Client: The target is a DUF1244 domain-containing protein from the Erythrobacter/Porphyrobacter group: MNSNADPLGNLDDAQAAAAFRRLVRHLRHRHDAQNIELMGVAGFCRNCLADWIRDAGYPGDKETAREVIHGMPSAEWKATRQSPATEEQLARMAASVTKNAQE

The starting antibody Fv is: VH: QVQLKQSGAELMKPGASVKISCKATGYRLKYYFLEWVKQRPGHGLEWIGEILDIFDTTNYNEKFKGKATLTADTSSNTAYMQLSSLTSEDSAVYYCARGKIYYDGSKASVAAVFWGQGTSVTVSS VL: DIQLTQSPASLSASVGETVTITCRASGNIDGRLAWYQQKQGKSPQLLVYNANNLADGVPSRFSGSGSGTQYSLKINSLQPEDFGNYYCQHHYNKPYTFGGGTKLELK

In silico complex, binder last:
Amino acid sequence: MNSNADPLGNLDDAQAAAAFRRLVRHLRHRHDAQNIELMGVAGFCRNCLADWIRDAGYPGDKETAREVIHGMPSAEWKATRQSPATEEQLARMAASVTKNAQE
Amino acid sequence: QVQLKQSGAELMKPGASVKISCKATGYRLKYYFLEWVKQRPGHGLEWIGEILDIFDTTNYNEKFKGKATLTADTSSNTAYMQLSSLTSEDSAVYYCARGKIYYDGSKASVAAVFWGQGTSVTVSS
Amino acid sequence: DIQLTQSPASLSASVGETVTITCRASGNIDGRLAWYQQKQGKSPQLLVYNANNLADGVPSRFSGSGSGTQYSLKINSLQPEDFGNYYCQHHYNKPYTFGGGTKLELK
Repeated sequence: MNSNADPLGNLDDAQAAAAFRRLVRHLRHRHDAQNIELMGVAGFCRNCLADWIRDAGYPGDKETAREVIHGMPSAEWKATRQSPATEEQLARMAASVTKNAQE
Repeated sequence: QVQLKQSGAELMKPGASVKISCKATGYRLKYYFLEWVKQRPGHGLEWIGEILDIFDTTNYNEKFKGKATLTADTSSNTAYMQLSSLTSEDSAVYYCARGKIYYDGSKASVAAVFWGQGTSVTVSS
Repeated sequence: DIQLTQSPASLSASVGETVTITCRASGNIDGRLAWYQQKQGKSPQLLVYNANNLADGVPSRFSGSGSGTQYSLKINSLQPEDFGNYYCQHHYNKPYTFGGGTKLELK
């Protein structure tokens, strides 16, 4: 019997890396989708991707990792791309992240 | 079981800076508001501010702008408050507390559900 | 900023009595009020959120009420462990100010 590993494991590292970079560039382009909205829908956002590369061993600090994901300093992204969260958006995120609790 | 563990008591000289840590266990700090509160005898409790790490959001009570700086480190699941230019008025017990959002379908409110044990800061004269 | 005024500042009572502590806001806070208990040498603990909801694990002898600018915490049938300090706090707008506190002492 195969281990029946998740089919995601069928991607080699080069395929996974290229797809990840495509995802990151797509999210930069789609800056109209706010991080707070992504959190509400899916429980992760661009800042989560920065955390995930650090979890995978990227040696930079939080700010450097966020710059890798945004393609610019995080302060610049916040000033030029990010809108203030509404109370409703914050509540949706709060409900959404409870579904992440086992991490 | 959610816990917030703060760094130990500090004895400081006037003009110095101090950095208080608040380590969260039992949850991922980055997803939740963390509030900071000051308590002096005779002055009750004062809200200093809050941080939501996932969005790099900080909100300060105007009284503490320039005095307090709030940061967080997701890799160590630890939040920090730095107090600068210490004076005797900064002598207090400082708490971190996790906020929880209570939403009724139209408005959100927050209450501090879990509290750290407090960090005593004493600034000598 | 919205200011919270607690009354009384201190209160003496016996085990078994019922007491009420009040919190008045300087402007409408729309029920966004929490009550905390703090025993000597300990951290505050949440008792009530949104004016009238008991936090998990809080005995039913505690109850909160109020709306607009007027809020109360009632403690029925006081127990020895209920003596200590009580604070209200609002989360209507920032800063999230606290009341001045009420010290509840054994008579």

Consultant: Every structure and binding outcome here is predicted by computation, not measured.

Client: Numbering sequentially along each chain, what does VH Asp56 to Tyr do? The aspartate has a backbone hydrogen bond with target Lys78 and lies near the like-charged Glu63.

Consultant: Predicted binding is much weaker. No reliable pose emerges, so contacts cannot explain why. Any relief of charge repulsion is apparently outweighed, and the starting design remains the template.

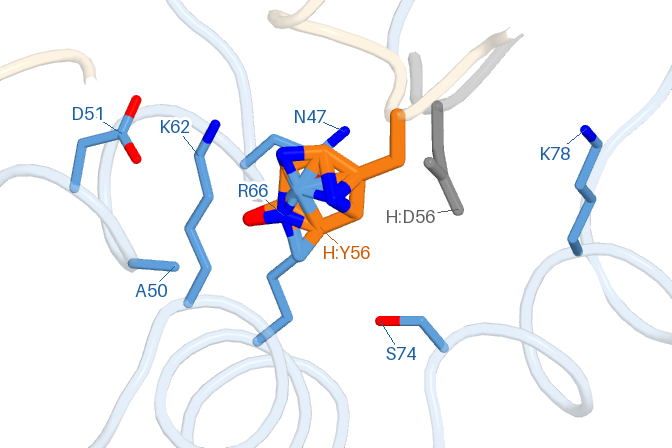
VH Asp56 to Tyr, with the old side chain gray, the new one orange, and target residues including Lys62, Arg66 and Lys78 blue. The close-ups each come from a single predicted structure, whose polar contacts are dashed; the description keeps to bonds found in a majority of the models.

Client: What about VH Tyr31 to Phe, VH Ala108 to Val and VL Gly31 to Asn together? Tyr31 rests against target Met39 and Val97, Ala108 grazes target Glu87, and Gly31 has no stable contact.

Consultant: Predicted binding is stronger, and all three enter the template. VH Phe31 adds target Cys48 to its partners, VH Val108 settles against Glu87, and VL Asn31 stays unengaged. Better nonpolar packing may explain it, but no single mutation can take the credit.

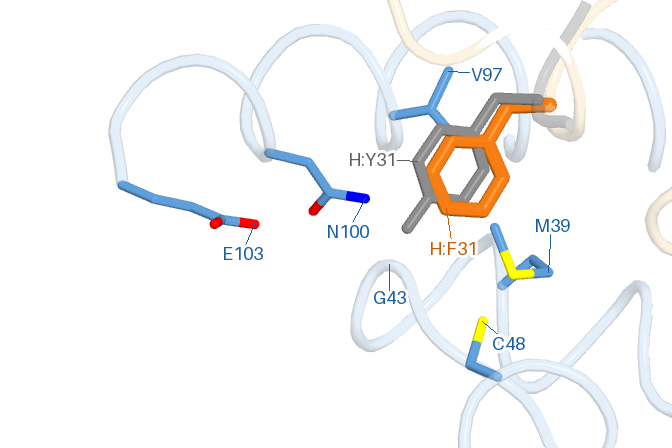
VH Tyr31 to Phe, with target residues including Met39, Cys48 and Val97.

Client: VL Arg32, in CDR-L1, forms a salt bridge with target Glu87. How does Arg32 to Phe fare?

Consultant: Predicted binding is about the same, so the template keeps arginine. Phenylalanine makes no lasting contact, while VH Asp56 gains a salt bridge with target Lys62, which may offset the loss.

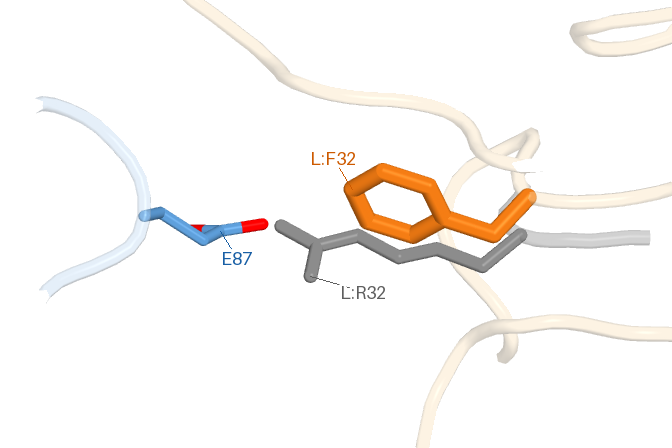
VL Arg32 to Phe, with target Glu87.

Client: And VH Phe55 to Gly? This CDR-H2 ring lies against target Asn35, Ile36, Met39 and Met93.

Consultant: That gives far weaker predicted binding. The variant has no dependable pose, but glycine plausibly leaves this largely hydrophobic helical surface without an anchor.

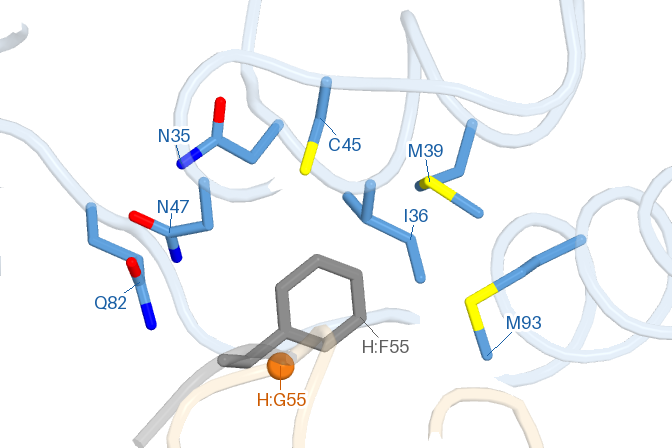
VH Phe55 to Gly, laid onto the template's pose, with target residues including Asn35, Ile36, Met39 and Met93.

Client: In CDR-H3, VH Ile101 contacts target Leu90 and Ala94. What comes of Ile101 to Asn?

Consultant: Binding is predicted to weaken. Asparagine keeps only Ala94, and VH Val108 loses its packing with target Glu87, although VH Phe33 now reaches Leu90. A polar amide probably suits this nonpolar helix face poorly.

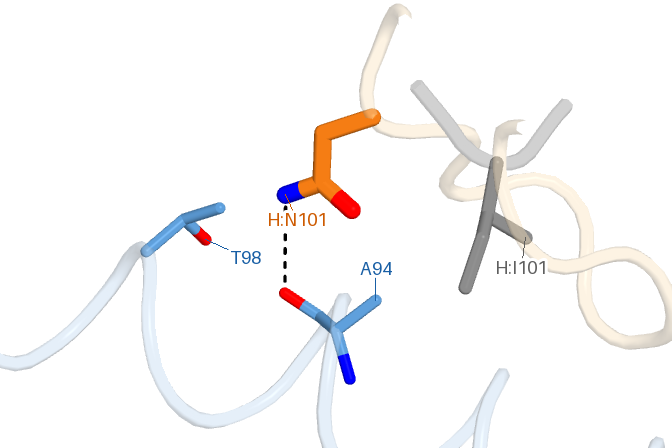
VH Ile101 to Asn, with the old binder laid onto the new pose and target Ala94 and Thr98.

Client: What happens with VL His91 to Gln, at a CDR-L3 position without consistent target contact?

Consultant: Predicted binding strengthens, and this becomes the template. Glutamine has no consistent contact either, but VH Phe33 now meets target Leu90, and VH Tyr103 meets target Glu87 and Glu88. The VL Arg32 salt bridge drops out. The effect looks indirect, perhaps through how the neighboring loops sit.

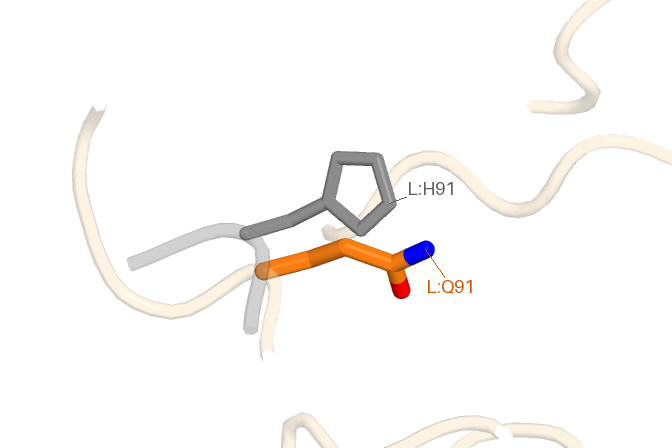
Close-up of VL His91 to Gln.

Client: With VH Phe33 of CDR-H1 now against target Leu90, what does Phe33 to Asn do?

Consultant: The prediction is weaker binding. Asparagine lets go of Leu90, and VH Tyr103 loses target Glu87 and Glu88. The leucine likely favors a hydrophobic partner that can reach it.

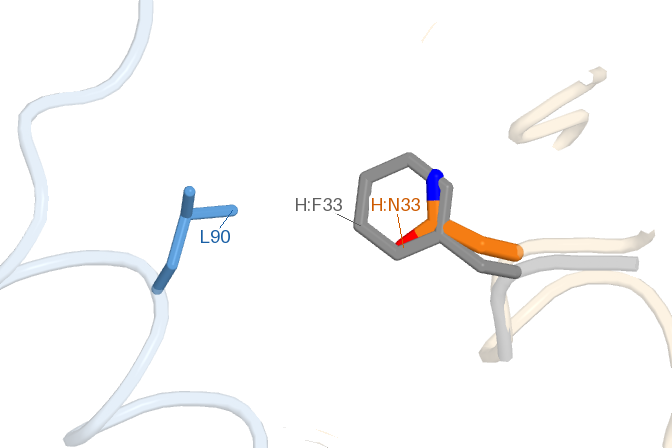
VH Phe33 to Asn, with target Leu90.

Client: And VH Phe33 to Tyr, at that same Leu90 contact?

Consultant: Predicted binding is essentially unchanged, and Phe33 stays. Tyrosine only brushes Leu90, so a ring of similar size seems tolerated, with no evident benefit from the hydroxyl.

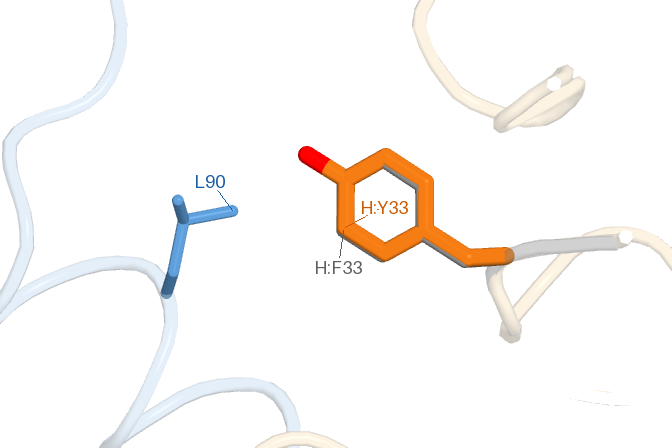
VH Phe33 to Tyr, with target Leu90.

Client: VH Asp53, in CDR-H2, forms salt bridges with target Lys62 and Arg66, plus a backbone hydrogen bond with Arg66. What about Asp53 to Gly?

Consultant: Weaker binding is predicted. Glycine holds none of these contacts, and the antibody adopts a different pose. The carboxylate probably helps position the loop against that basic pair.

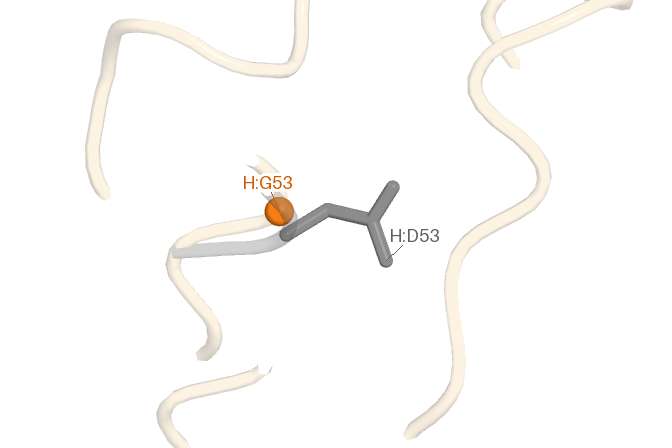
VH Asp53 to Gly, with the old binder laid onto the new pose.

Client: Nearby, VH Thr57 lightly touches target Lys78. How does Thr57 to Ile turn out?

Consultant: It makes predicted binding stronger and joins the template. Isoleucine only skims target Lys78 and Gln82, but its neighbors rearrange. VH Ile54 trades target Cys45 for Met39, VH Phe55 picks up Cys45, and VH Tyr103 releases target Glu87 and Glu88. The gain may come from a better seating of CDR-H2.

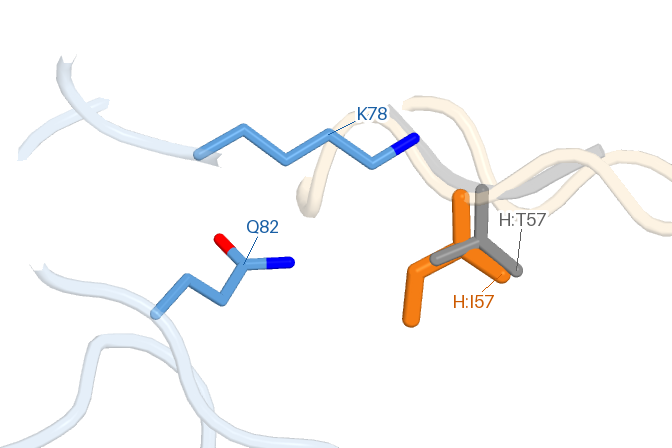
VH Thr57 to Ile, with target Lys78 and Gln82.

Client: What about VH Asp53 to Asn, where the aspartate pairs with target Lys62 and Arg66?

Consultant: Here predicted binding is much weaker. Asparagine makes only glancing contact with them. VH Asp56 takes over both salt bridges and VH Ile54 gains a backbone hydrogen bond with Arg66, but Ile54 loses target Met39 and Cys48, and VH Phe33 loses target Leu90. Since asparagine is close to aspartate in shape, charge at this exact position appears important. Why it fares worse than glycine is unclear, and the templates differ.

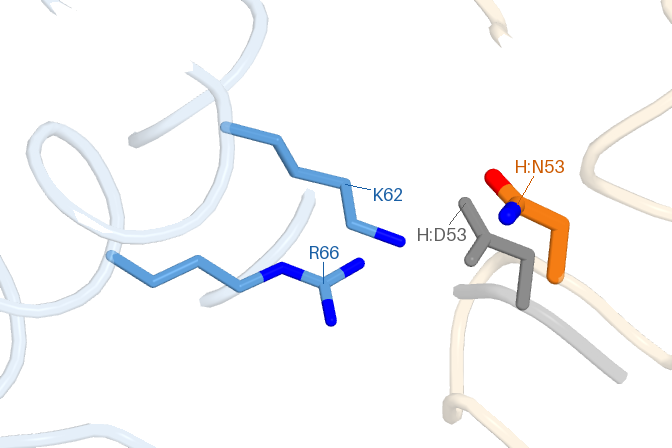
VH Asp53 to Asn, with target Lys62 and Arg66.

Client: VH Val110, in CDR-H3, has no persistent target contact. What does Val110 to Ile do?

Consultant: Predicted binding stays about level, and the template keeps valine. Isoleucine does not engage the target either, so the extra carbon seems to matter little.

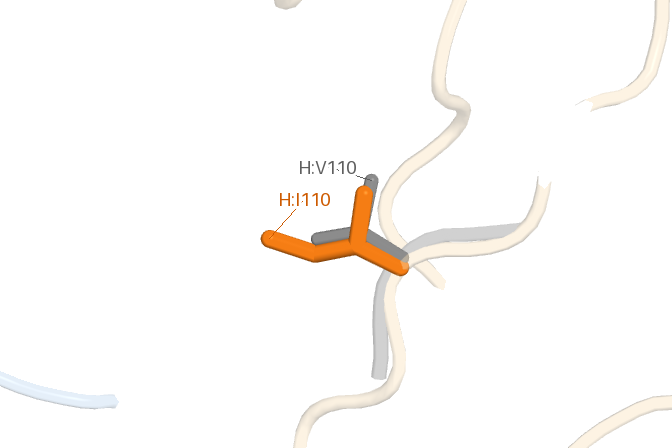
Close-up of VH Val110 to Ile.

Client: How does a trial combining VH Tyr32 to Met, Asp53 to Glu and Asp56 to Leu go? On the target, Tyr32 contacts Val97, Asp53 pairs with Lys62 and Arg66, and Asp56 lies against Lys78 with a backbone hydrogen bond.

Consultant: The combination is predicted to bind far more weakly. The pose changes, and none of the new residues holds a steady contact. Glutamate keeps the charge, so reach may matter too, but this trial cannot separate the three mutations.

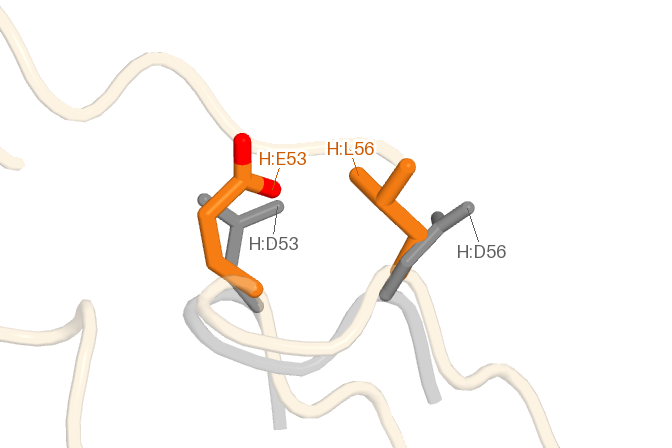
VH Asp53 to Glu and Asp56 to Leu, with the old binder laid onto the new pose.

Client: And VH Tyr32 to Trp, Asp56 to Tyr and Val108 to Tyr? The old residues touch target Val97, Lys78 and Glu87, respectively.

Consultant: Predicted binding weakens greatly. Trp32 contacts target Ala94 and Val97, Tyr56 moves to target Lys62 and Arg66, and Tyr108 to target Ala91. Despite some new contacts elsewhere, VH Asp53 loses its Arg66 salt bridge, and VH Ile54 and Phe55 lose target Met39 and Cys45. The larger rings may crowd the interface. Tyr56 is a suspect, having fared badly alone, though on an earlier template.

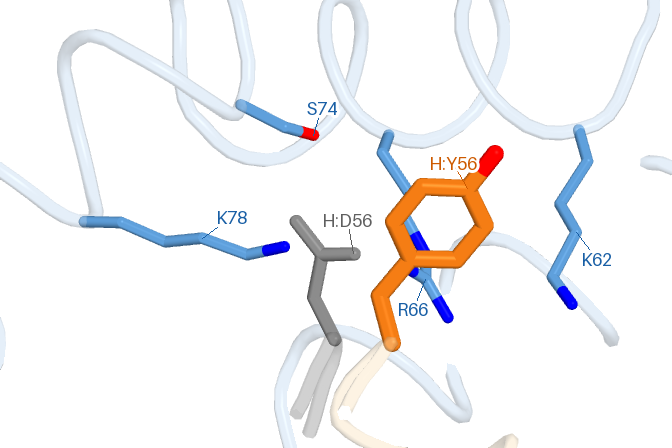
VH Asp56 to Tyr, with target Lys62, Arg66, Ser74 and Lys78.

Client: VH Ile57 just reaches target Lys78 and Gln82. What follows from Ile57 to Pro?

Consultant: Much weaker predicted binding follows. Proline loses both contacts, the pose shifts, and VH Phe55 comes away from target Asn35, Met39 and Cys45. Proline restricts the backbone and lacks an amide hydrogen, so it may distort the loop that presents Phe55.

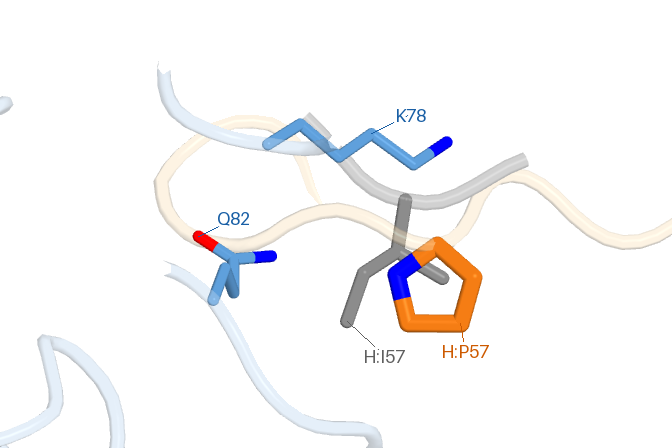
VH Ile57 to Pro, with target Lys78 and Gln82.

Client: In the current template, VL Arg32 again pairs with target Glu87. What about Arg32 to Leu?

Consultant: Predicted binding comes out weaker. Leucine finds no stable partner, and VH Phe55 loses target Cys45, while VH Asp56 gains a salt bridge with target Arg66. Phenylalanine also removed the Glu87 bridge without a clear cost, so the penalty probably depends on the replacement or the template.

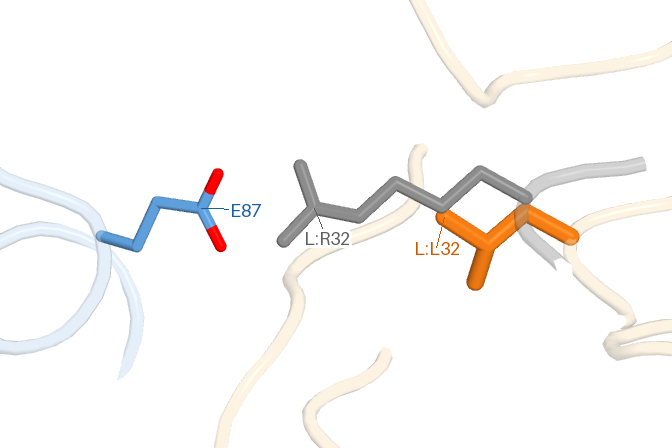
VL Arg32 to Leu, with target Glu87.

Client: How does VH Phe33 to Trp fare, where the ring sits on target Leu90?

Consultant: It weakens predicted binding. Tryptophan only grazes Leu90, and target Cys45 passes from VH Phe55 back to VH Ile54. Tyrosine's similarly light contact was tolerated, so the indole's bulk may be the problem.

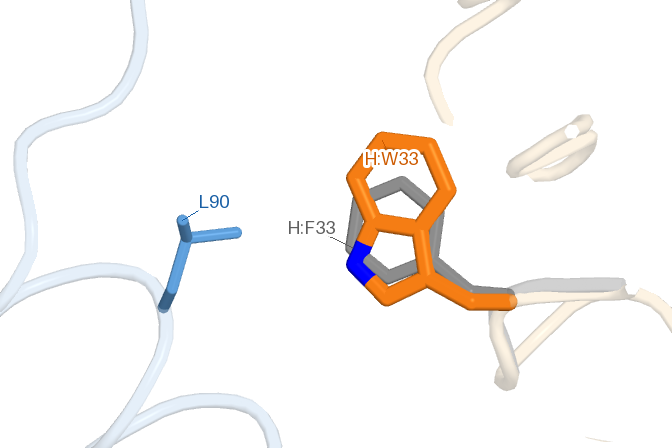
VH Phe33 to Trp, with target Leu90.

Client: Which design is best overall?

Consultant: The one carrying VH Tyr31 to Phe, Thr57 to Ile and Ala108 to Val, with VL Gly31 to Asn and His91 to Gln. Its predicted binding is far stronger than the starting design's, and its interface is modelled with confidence.

Its sequence is: VH: QVQLKQSGAELMKPGASVKISCKATGYRLKFYFLEWVKQRPGHGLEWIGEILDIFDITNYNEKFKGKATLTADTSSNTAYMQLSSLTSEDSAVYYCARGKIYYDGSKVSVAAVFWGQGTSVTVSS VL: DIQLTQSPASLSASVGETVTITCRASGNIDNRLAWYQQKQGKSPQLLVYNANNLADGVPSRFSGSGSGTQYSLKINSLQPEDFGNYYCQHQYNKPYTFGGGTKLELK

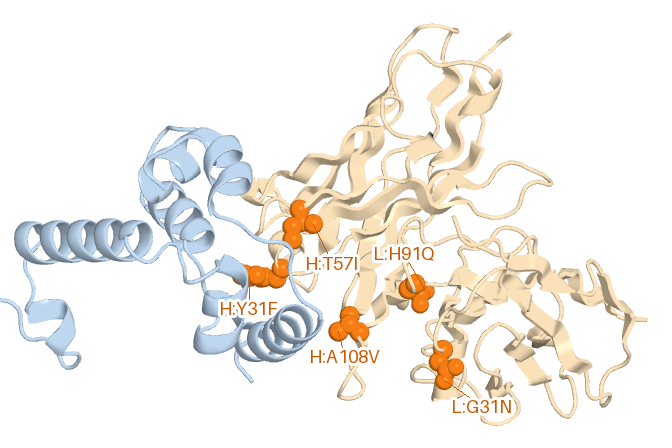
The whole final complex, with the target pale blue, the binder pale orange, and side chains that differ from the start as orange spheres.

Client: What does this target want from a binder?

Consultant: The predictions favor hydrophobic packing, mostly from VH, beside precisely placed charge. In CDR-H2, that means Phe55 and Ile54 on the surface around target Met39, and Asp53 facing target Lys62 and Arg66. Along the target helix from Glu87 to Val97, they favor nonpolar VH Ile101 and a Phe or Tyr at VH 33. VH Phe31, Tyr32 and Val108 also pack there, though none is tested alone.

VH Lys30 and VL Arg32 pair with target Asp51 and Glu87, the first untested and the second sometimes dispensable. VH Ile57 and VL Gln91 are favored, apparently as support for the loops.

The predictions argue against removing the charge at VH 53 or the ring at VH 55. They also disfavor Asn at VH 33 or 101, Trp at VH 33, Tyr at VH 56, Pro at VH 57 and Leu at VL 32.